# Shaping a helical minibinder against an Actinoplanes TadE-like protein

The target was a TadE-like domain-containing protein from Actinoplanes, possibly just one domain of it: MPVLLLIMFGIIDMGRMLQQFIQLTEAAREGARLGALNGSVTDVKTKISGIVGTSVTLTYTTATVCTAGSGIGTDSKIVVQRSYDPITPLIALVQVVGGQNMATITLSATGVMSCVG

The starting design was an 81-residue minibinder: DEEDEEEEREARKANMKAFLKYAKVFVKAVKKELKKDGGEAKKALKAAKKYAKKMVKMMRDEGVDEEDIEEFMDLLEELFA

Co-folded model of the target and the binder:
């Protein structure tokens, strides 16, 4: 009967991963929008954390905001990462059936918005 | 603005690459188990296919490239082969 559990947990976990991917992408877009309106880096990080959840550990590889001196062709750019862990029962089932070990997956999102000038 | 959209599209493609890699591991594990005992799996596969269609809608609404969506659908269709 492990195939029934593998299918059910696997499809649920793929849905969770997709949701987190979409949420992070939307958060990066909102962060870049705020940065394009001369929001501070701190404001951007707070906004993103509020969208994805304050318990989520975020790593910012890029957090560039616009300032009053920014010109046309300048962008606010946010590149943010989070980890996704497959659910524990799925990891165990894949191992039992001889599948590849499932590792933590890094999700990344980029939001870019032109400065308003 | 077109360059801004392309950078966001590239980020979406990177996440879909990770998602499709994960989906491939899942499909491989399920196919291995179906060879052993596939009789009880039909209802679960039908439910999974229905849920996968909802995921495709989410991908399209988010602007995921159609080629990545097609790869996902092809991976899941392997479960019925």
């Amino acid at each position: 009967m492990p195939v029934l559990l593998l299918i059910m947990f696997g499809i649920i976990d793929m849905g969770r991963m997709l949701q987190q991917f979409i949420q992070l992408t939307e958060a990066a877009r909102e962060g870049a929008r705020l940065g394009a309106l001369n929001g501070s880096v701190t404001d951007v990080k707070t906004k993103i954390s509020g969208i994805v959840g304050t318990s989520v550990t975020l790593t910012y590889t890029t957090a560039t905001v616009c300032t009053a001196g920014s010109g046309i062709g300048t962008d606010s750019k946010i590149v943010v990462q989070r980890s996704y862990d497959p659910i524990t029962p799925l990891i165990a089932l894949v191992q039992v059936v001889g599948g590849q070990n499932m590792a933590t997956i890094t999700l990344s999102a980029t939001g870019v918005m032109s400065c308003v000038g | 603005d077109e360059e801004d959209e392309e950078e966001e599209r590239e980020a979406r493609k990177a996440n879909m690459k990770a998602f499709l890699k994960y989906a491939k591991v899942f499909v491989k594990a399920v196919k291995k188990e179906l060879k052993k005992d596939g009789g009880e799996a039909k209802k679960a596969l039908k439910a999974a296919k229905k849920y996968a269609k909802k995921m495709v809608k989410m991908m399209r609404d988010e602007g995921v490239d159609e080629e990545d969506i097609e790869e996902f659908m092809d991976l899941l269709e392997e479960l019925f082969a």

The site combined a largely hydrophobic helical face, running from target Val3 to Ile22, with a more polar region around strand residues Ser108 to Val112. Binder helix 1 stretched across both, while helix 2 lay along the hydrophobic face. All structures and binding effects described here were computed, not measured.

Each mutant was built on the best design at that point, the working design, and compared with it.

## The hydrophobic face around target Val3 to Ile11

Relative to the starting design, E33D did not alter the predicted association with the target. Binder Glu33, on helix 1, rested against target Val3 and Val97, and the shorter Asp reached both as well. Neither valine offers a partner for a charge, and the extra methylene of Glu apparently added little. Glu33 stayed.

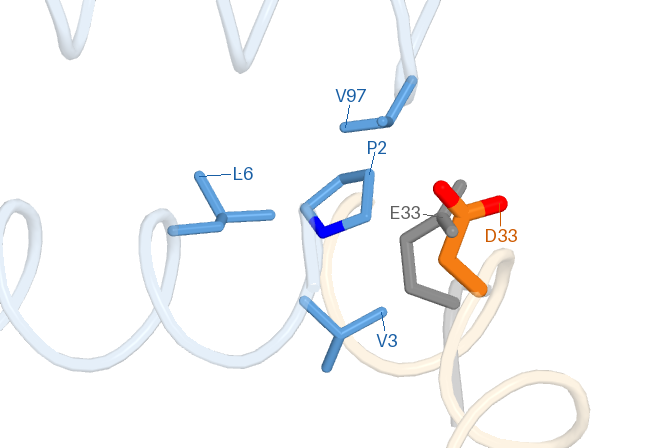
E33D beside target Val3 and Val97, with the old side chain in gray, the new one in orange and target residues in blue. Only one of the repeated predictions is pictured each time, with dashes for its possible hydrogen bonds; some don't hold up in repeat predictions, and the text doesn't count them.

F26W, within the binding region of helix 1, was predicted to favor binding. Binder Phe26 had lain against target Ile7, Gly10 and Met14. Trp kept those contacts and added a hydrogen bond to the backbone of target Leu6. A glycine leaves room on a helix surface for a broad ring, and the indole has an NH donor that Phe lacks, which probably explains the gain. Trp26 entered the working design.

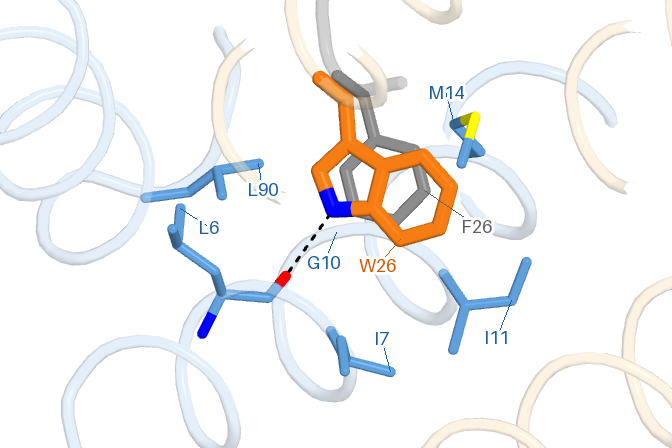
F26W with target Leu6, Ile7, Gly10 and Met14.

The A44Y mutant was classed as neutral for predicted affinity. On helix 2, binder Ala44 touched target Ile7, whereas Tyr reached Leu4 instead. Elsewhere, binder Trp26 picked up target Leu90, but binder Met55 lost target Ile11. The larger ring seemed to trade contacts without improving the overall fit, and it was not kept.

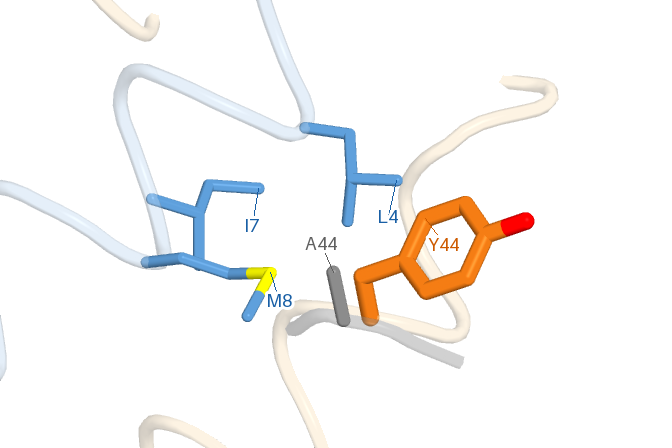
A44Y with target Leu4, Ile7 and Met8.

With K32S in place, the binder matched the working design in predicted binding. Binder Lys32, on helix 1, had leaned on target Val97 and hydrogen-bonded to its backbone, while Ser made no lasting contact. That bond was evidently dispensable, perhaps because water satisfies a flexible lysine about as well. Lys32 remained.

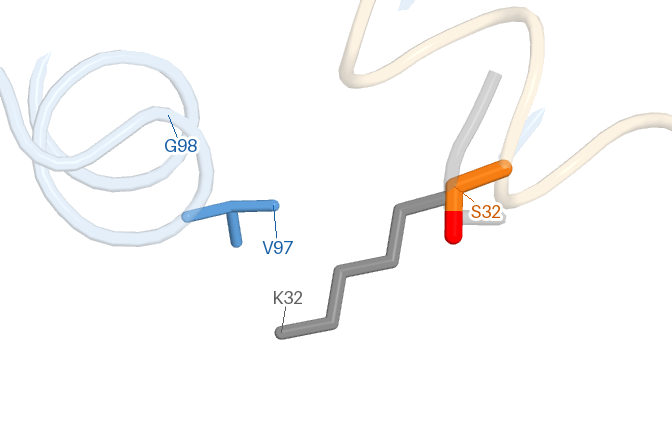
K32S near target Val97 and Gly98.

Honestly, the L34R mutant looked like a wash in the predictions. Binder Leu34, also on helix 1, had packed against target Val3, which Arg only grazed. Binder Asp37 gained a contact with that valine and may have compensated, or this peripheral packing may simply have mattered little. The edit was left out.

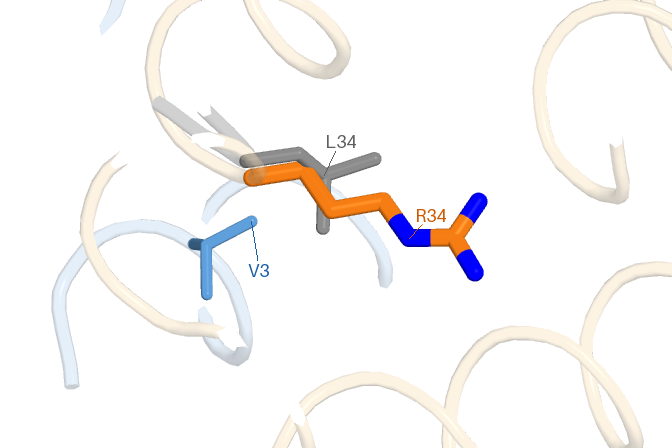
L34R beside target Val3.

For A52L, the affinity call was a predicted improvement over the working design. Binder Ala52, on helix 2, scarcely reached target Ile11, and Leu packed properly against it. Some neighboring contacts shifted, including the loss of binder Tyr51 against target Gly15. The simplest reading was that a longer aliphatic side chain filled spare room beside a hydrophobic partner. Leu52 was carried forward with Trp26.

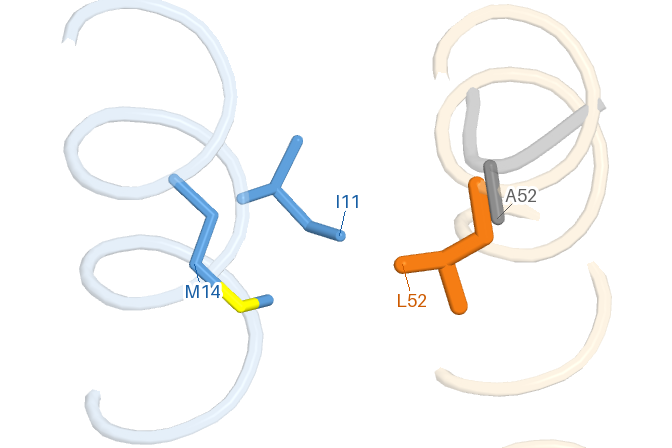
A52L with target Ile11 and Met14.

## Helix 2 and the margins of the interface

Relative to the working design, V25T, L52A and E62T together weakened the predicted association. On helix 1, binder Val25 had packed against target Gln100 and Met102, which the more polar Thr hardly touched. Returning to Ala52 gave up the packing on target Ile11. Further along helix 2, binder Thr62 kept target Ile22 but lost Thr25, although it also removed a negative charge near target Glu26.

Undoing Leu52 was a likely contributor, given the preceding mutant, but the shares of the three edits could not be separated. None was retained.

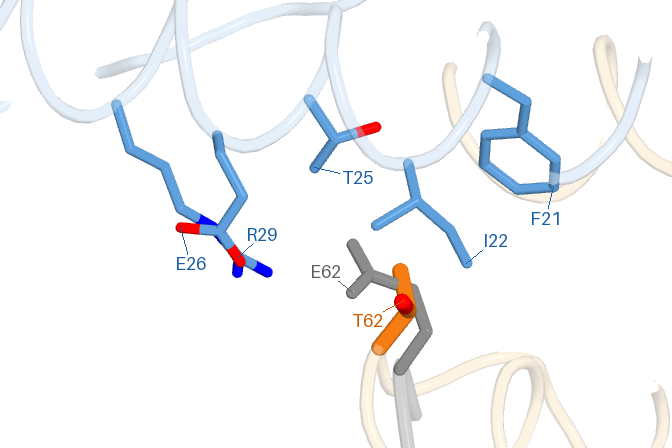
E62T with target Ile22, Thr25, Glu26 and Arg29.

K21R, on helix 1, had a neutral influence on predicted binding. Neither Lys nor Arg at this binder position held a steady contact with the target. Exchanging one long, positive side chain for another gave the interface little to respond to, and Lys21 stayed.

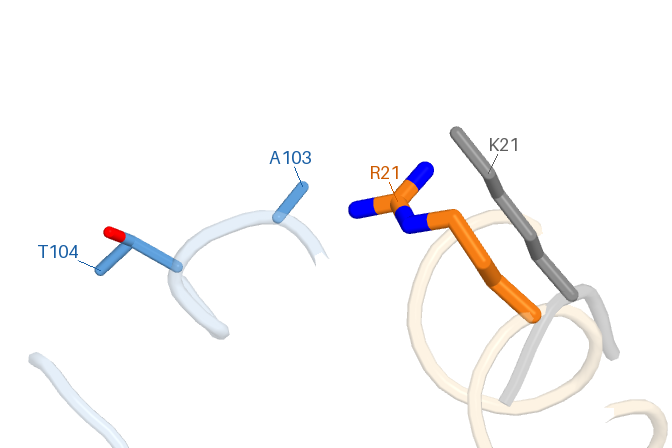
K21R near target Ala103 and Thr104.

The A41V mutant was classed as affinity-reducing in the predictions. Binder Ala41, on helix 2, touched target Val3, and so did Val, so the contacts did not explain the decline. A beta-branched residue suits a helix less well than Ala and may have crowded this spot. Ala41 was kept.

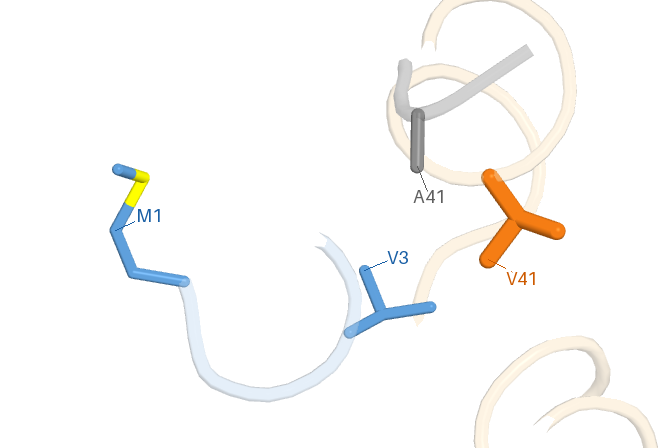
A41V with target Met1 and Val3.

With A18V, A23Y and E40A in place, the binder was predicted to underperform the working design. On helix 1, binder Val18 touched target Ile105 just as Ala had, and Tyr23 packed against target Met14, which Ala had only brushed. Binder Ala40 likewise made firmer contact with target Met1 than Glu had.

Those local gains came with losses along helix 1. Binder Ala11 left target Ala109, binder Asn15 left target Leu107, and binder Tyr22 lost its hydrogen bond to target Asp13. Added bulk may have nudged the helix out of position, though no single edit could be blamed. All three were dropped.

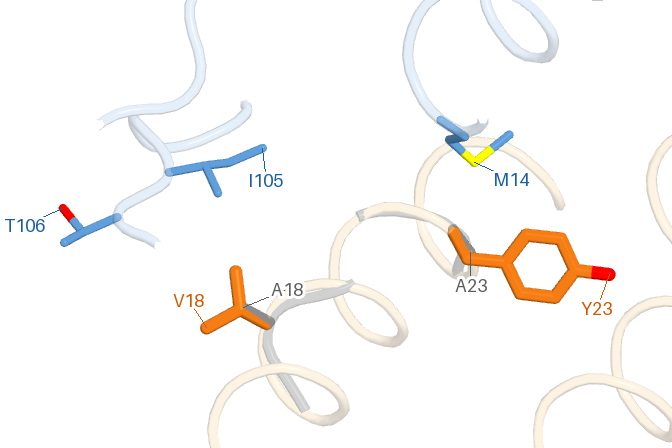
A18V and A23Y with target Met14, Ile105 and Thr106.

D4S, honestly, looked like no change in predicted binding. Binder Asp4, early in helix 1, touched target Val112 and sat near the similarly charged Asp75. Ser kept the contact and removed the charge pairing. Any repulsion was probably weak at this end of the interface, where water could screen it. Asp4 remained.

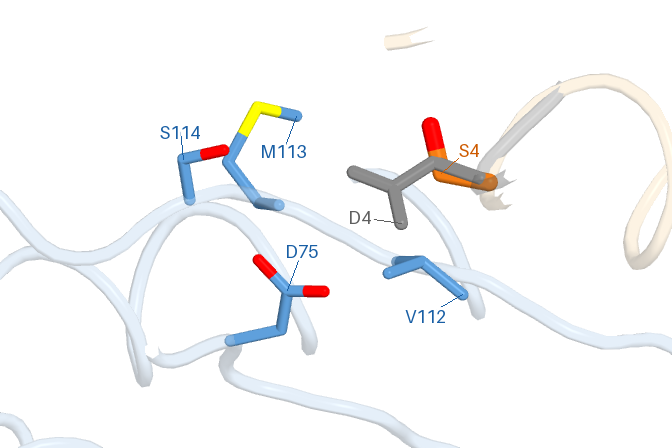
D4S with target Asp75 and Val112.

The affinity call for M58W was a predicted decline from the working design. Binder Met58, on helix 2, spanned target Leu18 and Ile22, while Trp held only Leu18. New contacts elsewhere, such as binder Trp26 with target Ile11, did not make up for it. A flexible Met probably fitted between these branched side chains better than a rigid indole could, and it stayed.

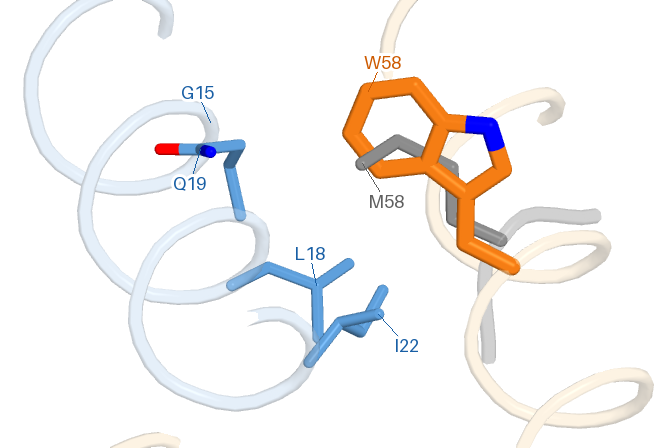
M58W with target Leu18, Gln19 and Ile22.

## The strand edge and target Phe21

Relative to the working design, N15I greatly weakened the predicted association. Binder Asn15, on helix 1, had packed against target Phe21, Leu107 and Ser108 and hydrogen-bonded to the Ser108 backbone. Ile still touched Phe21 and Ser108 but lost both Leu107 and the hydrogen bond. Nearby binder residues Ala11, Met16 and Ala18 also lost contacts, and a new salt bridge between binder Glu62 and target Arg29 did not rescue the mutant.

Backbone groups at a strand edge need polar partners, and covering one with a branched hydrocarbon was probably costly. The edit was discarded.

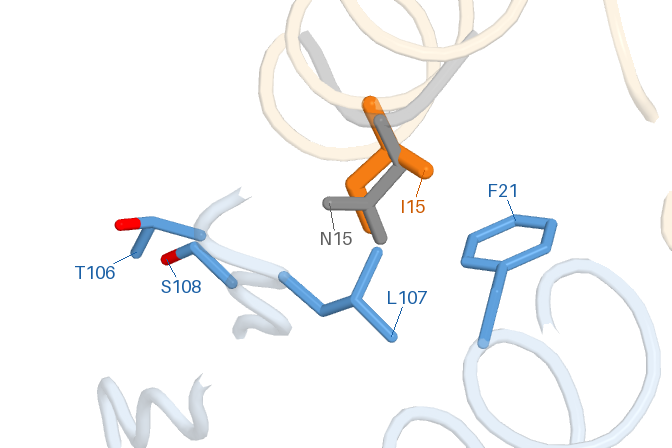
N15I with target Phe21, Leu107 and Ser108.

R12L, in the same stretch of helix 1, was predicted to disfavor binding. Binder Arg12 lay against target Phe21 and near the positive target Arg29. Leu kept the Phe21 contact and removed the like-charge pairing, so the contacts gave no clear reason for the loss. Arg might have offered the aromatic ring a cation-pi interaction, or helped stabilize its own acidic helix. Arg12 was retained.

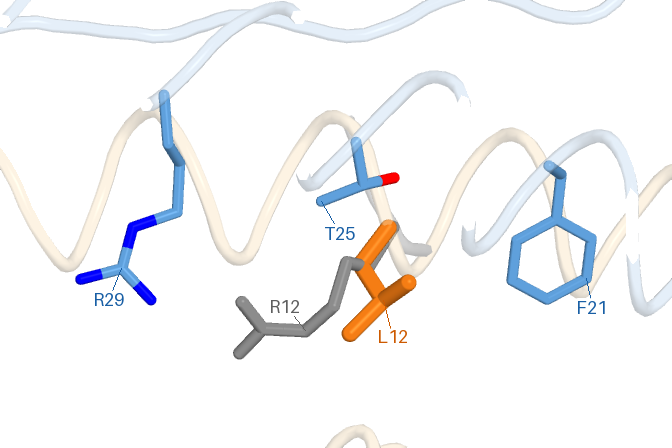
R12L with target Phe21, Thr25 and Arg29.

The mutant combining A11S, N15S and A29L, all on helix 1, was classed as enhancing predicted affinity. Binder Ala11 had only packed against target Ala109 and Thr110, whereas Ser hydrogen-bonded to Thr110 and touched Ser108 and Ala109. Binder Ser15 preserved the bond to the target Ser108 backbone, along with packing on Phe21 and Leu107. Further along, binder Leu29 kept target Leu6 and exchanged Val94 for Leu93.

The gain came despite the loss of a salt bridge between binder Glu8 and target Arg29. Small hydroxyl groups plausibly suited the strand, and Leu its hydrophobic neighbors, but no edit was tested alone. All three joined the working design.

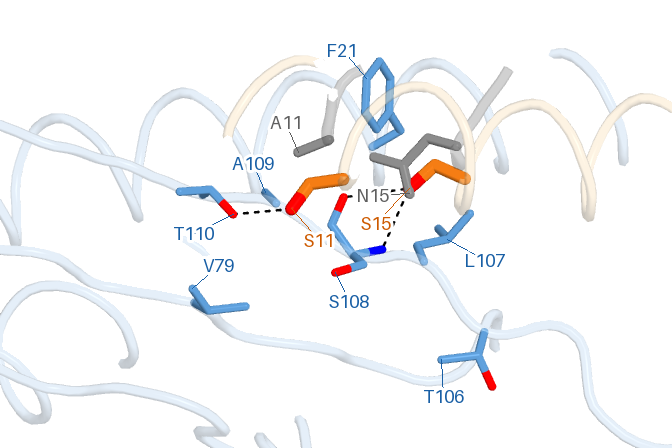
N15S and A11S with target Phe21, Leu107, Ser108, Ala109 and Thr110.

With S15W, L29E and E62H in place, the binder fell far short of the working design in predicted binding. Binder Trp15 left target Leu107 and the Ser108 backbone, instead packing against Met17, Leu18 and Phe21 and bonding to the Met17 backbone. Binder Glu29 gave up target Leu6 and Leu93 and placed a charge against Leu90. On helix 2, binder His62 kept target Ile22 but lost Phe21 and the salt bridge to Arg29.

Any of these could have hurt. Still, both Ile and Trp at binder position 15 lacked the Ser108 bond and appeared in mutants that fared much worse, while Asn and Ser maintained it. That pattern suggested the location of the bond mattered. The edits were rejected.

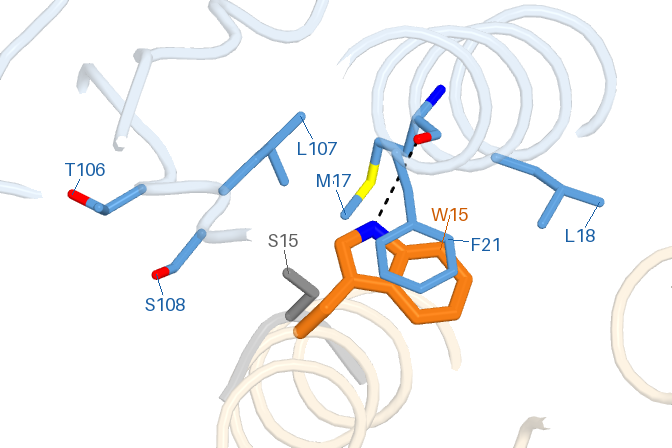
S15W with target Met17, Leu18, Phe21 and Ser108.

Honestly, the A14S mutant looked like a draw in the predictions. Binder Ala14, on helix 1, only skimmed target Thr106, and Ser only skimmed Ser108. The hydroxyl found no hydrogen-bond partner on the target, so being near the strand was apparently not enough. Ala14 stayed.

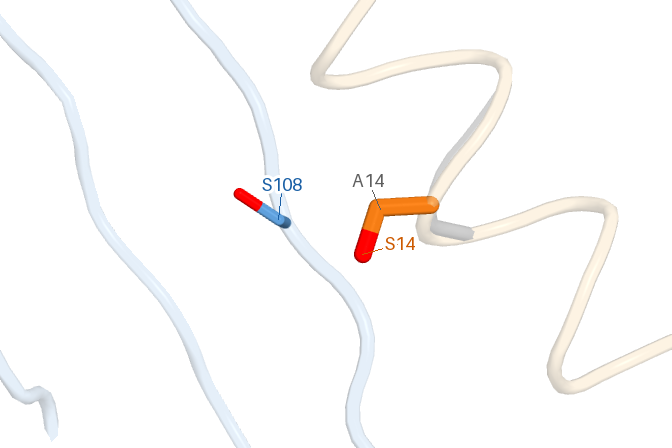
A14S beside target Ser108.

## The whole interface

The best design carried A11S, N15S, F26W, A29L and A52L. It was predicted to bind far better than the start, with a confidently modelled interface, and its sequence was: DEEDEEEERESRKASMKAFLKYAKVWVKLVKKELKKDGGEAKKALKAAKKYLKKMVKMMRDEGVDEEDIEEFMDLLEELFA

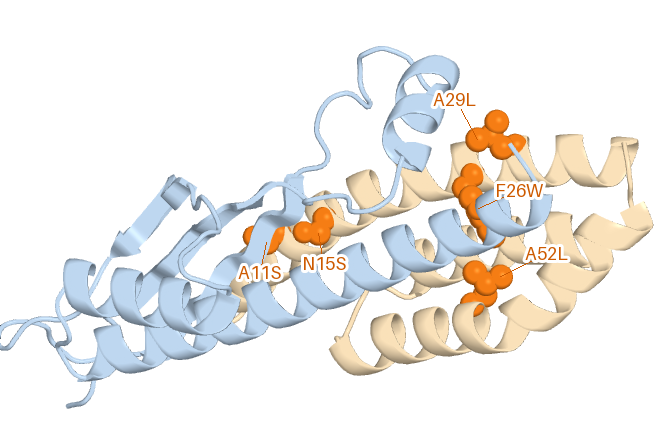
The whole final complex, with the target in pale blue, the binder in pale orange and side chains that differ from the start as orange spheres.

## What this target wants from a binder

On the hydrophobic face, the predictions favored side chains matched to the available room. That meant Trp at binder position 26, lying over target Gly10 and bonding to the Leu6 backbone, Leu at 52 against target Ile11, and flexible Met at 58 across target Leu18 and Ile22. Leu at 29, beside target Leu6 and Leu93, was supported only as part of a combination. Binder Phe19, Tyr22 and Met55 also covered this face, though they were never varied.

At the strand, the predictions favored compact polar residues, above all Asn or Ser at binder position 15 to engage the target Ser108 backbone. Ser at 11, bonded to target Thr110, belonged to the same favorable combination as Ser15 and Leu29. Nearby, Arg was preferred to Leu at binder position 12.

The predictions argued against large hydrophobic residues at binder position 15, Val at 41 and Trp at 58, and less directly against a charge at 29. Removing a like-charge pairing brought no predicted benefit by itself, and the single edits at binder positions 4, 14, 21, 32, 33, 34 and 44 made little difference.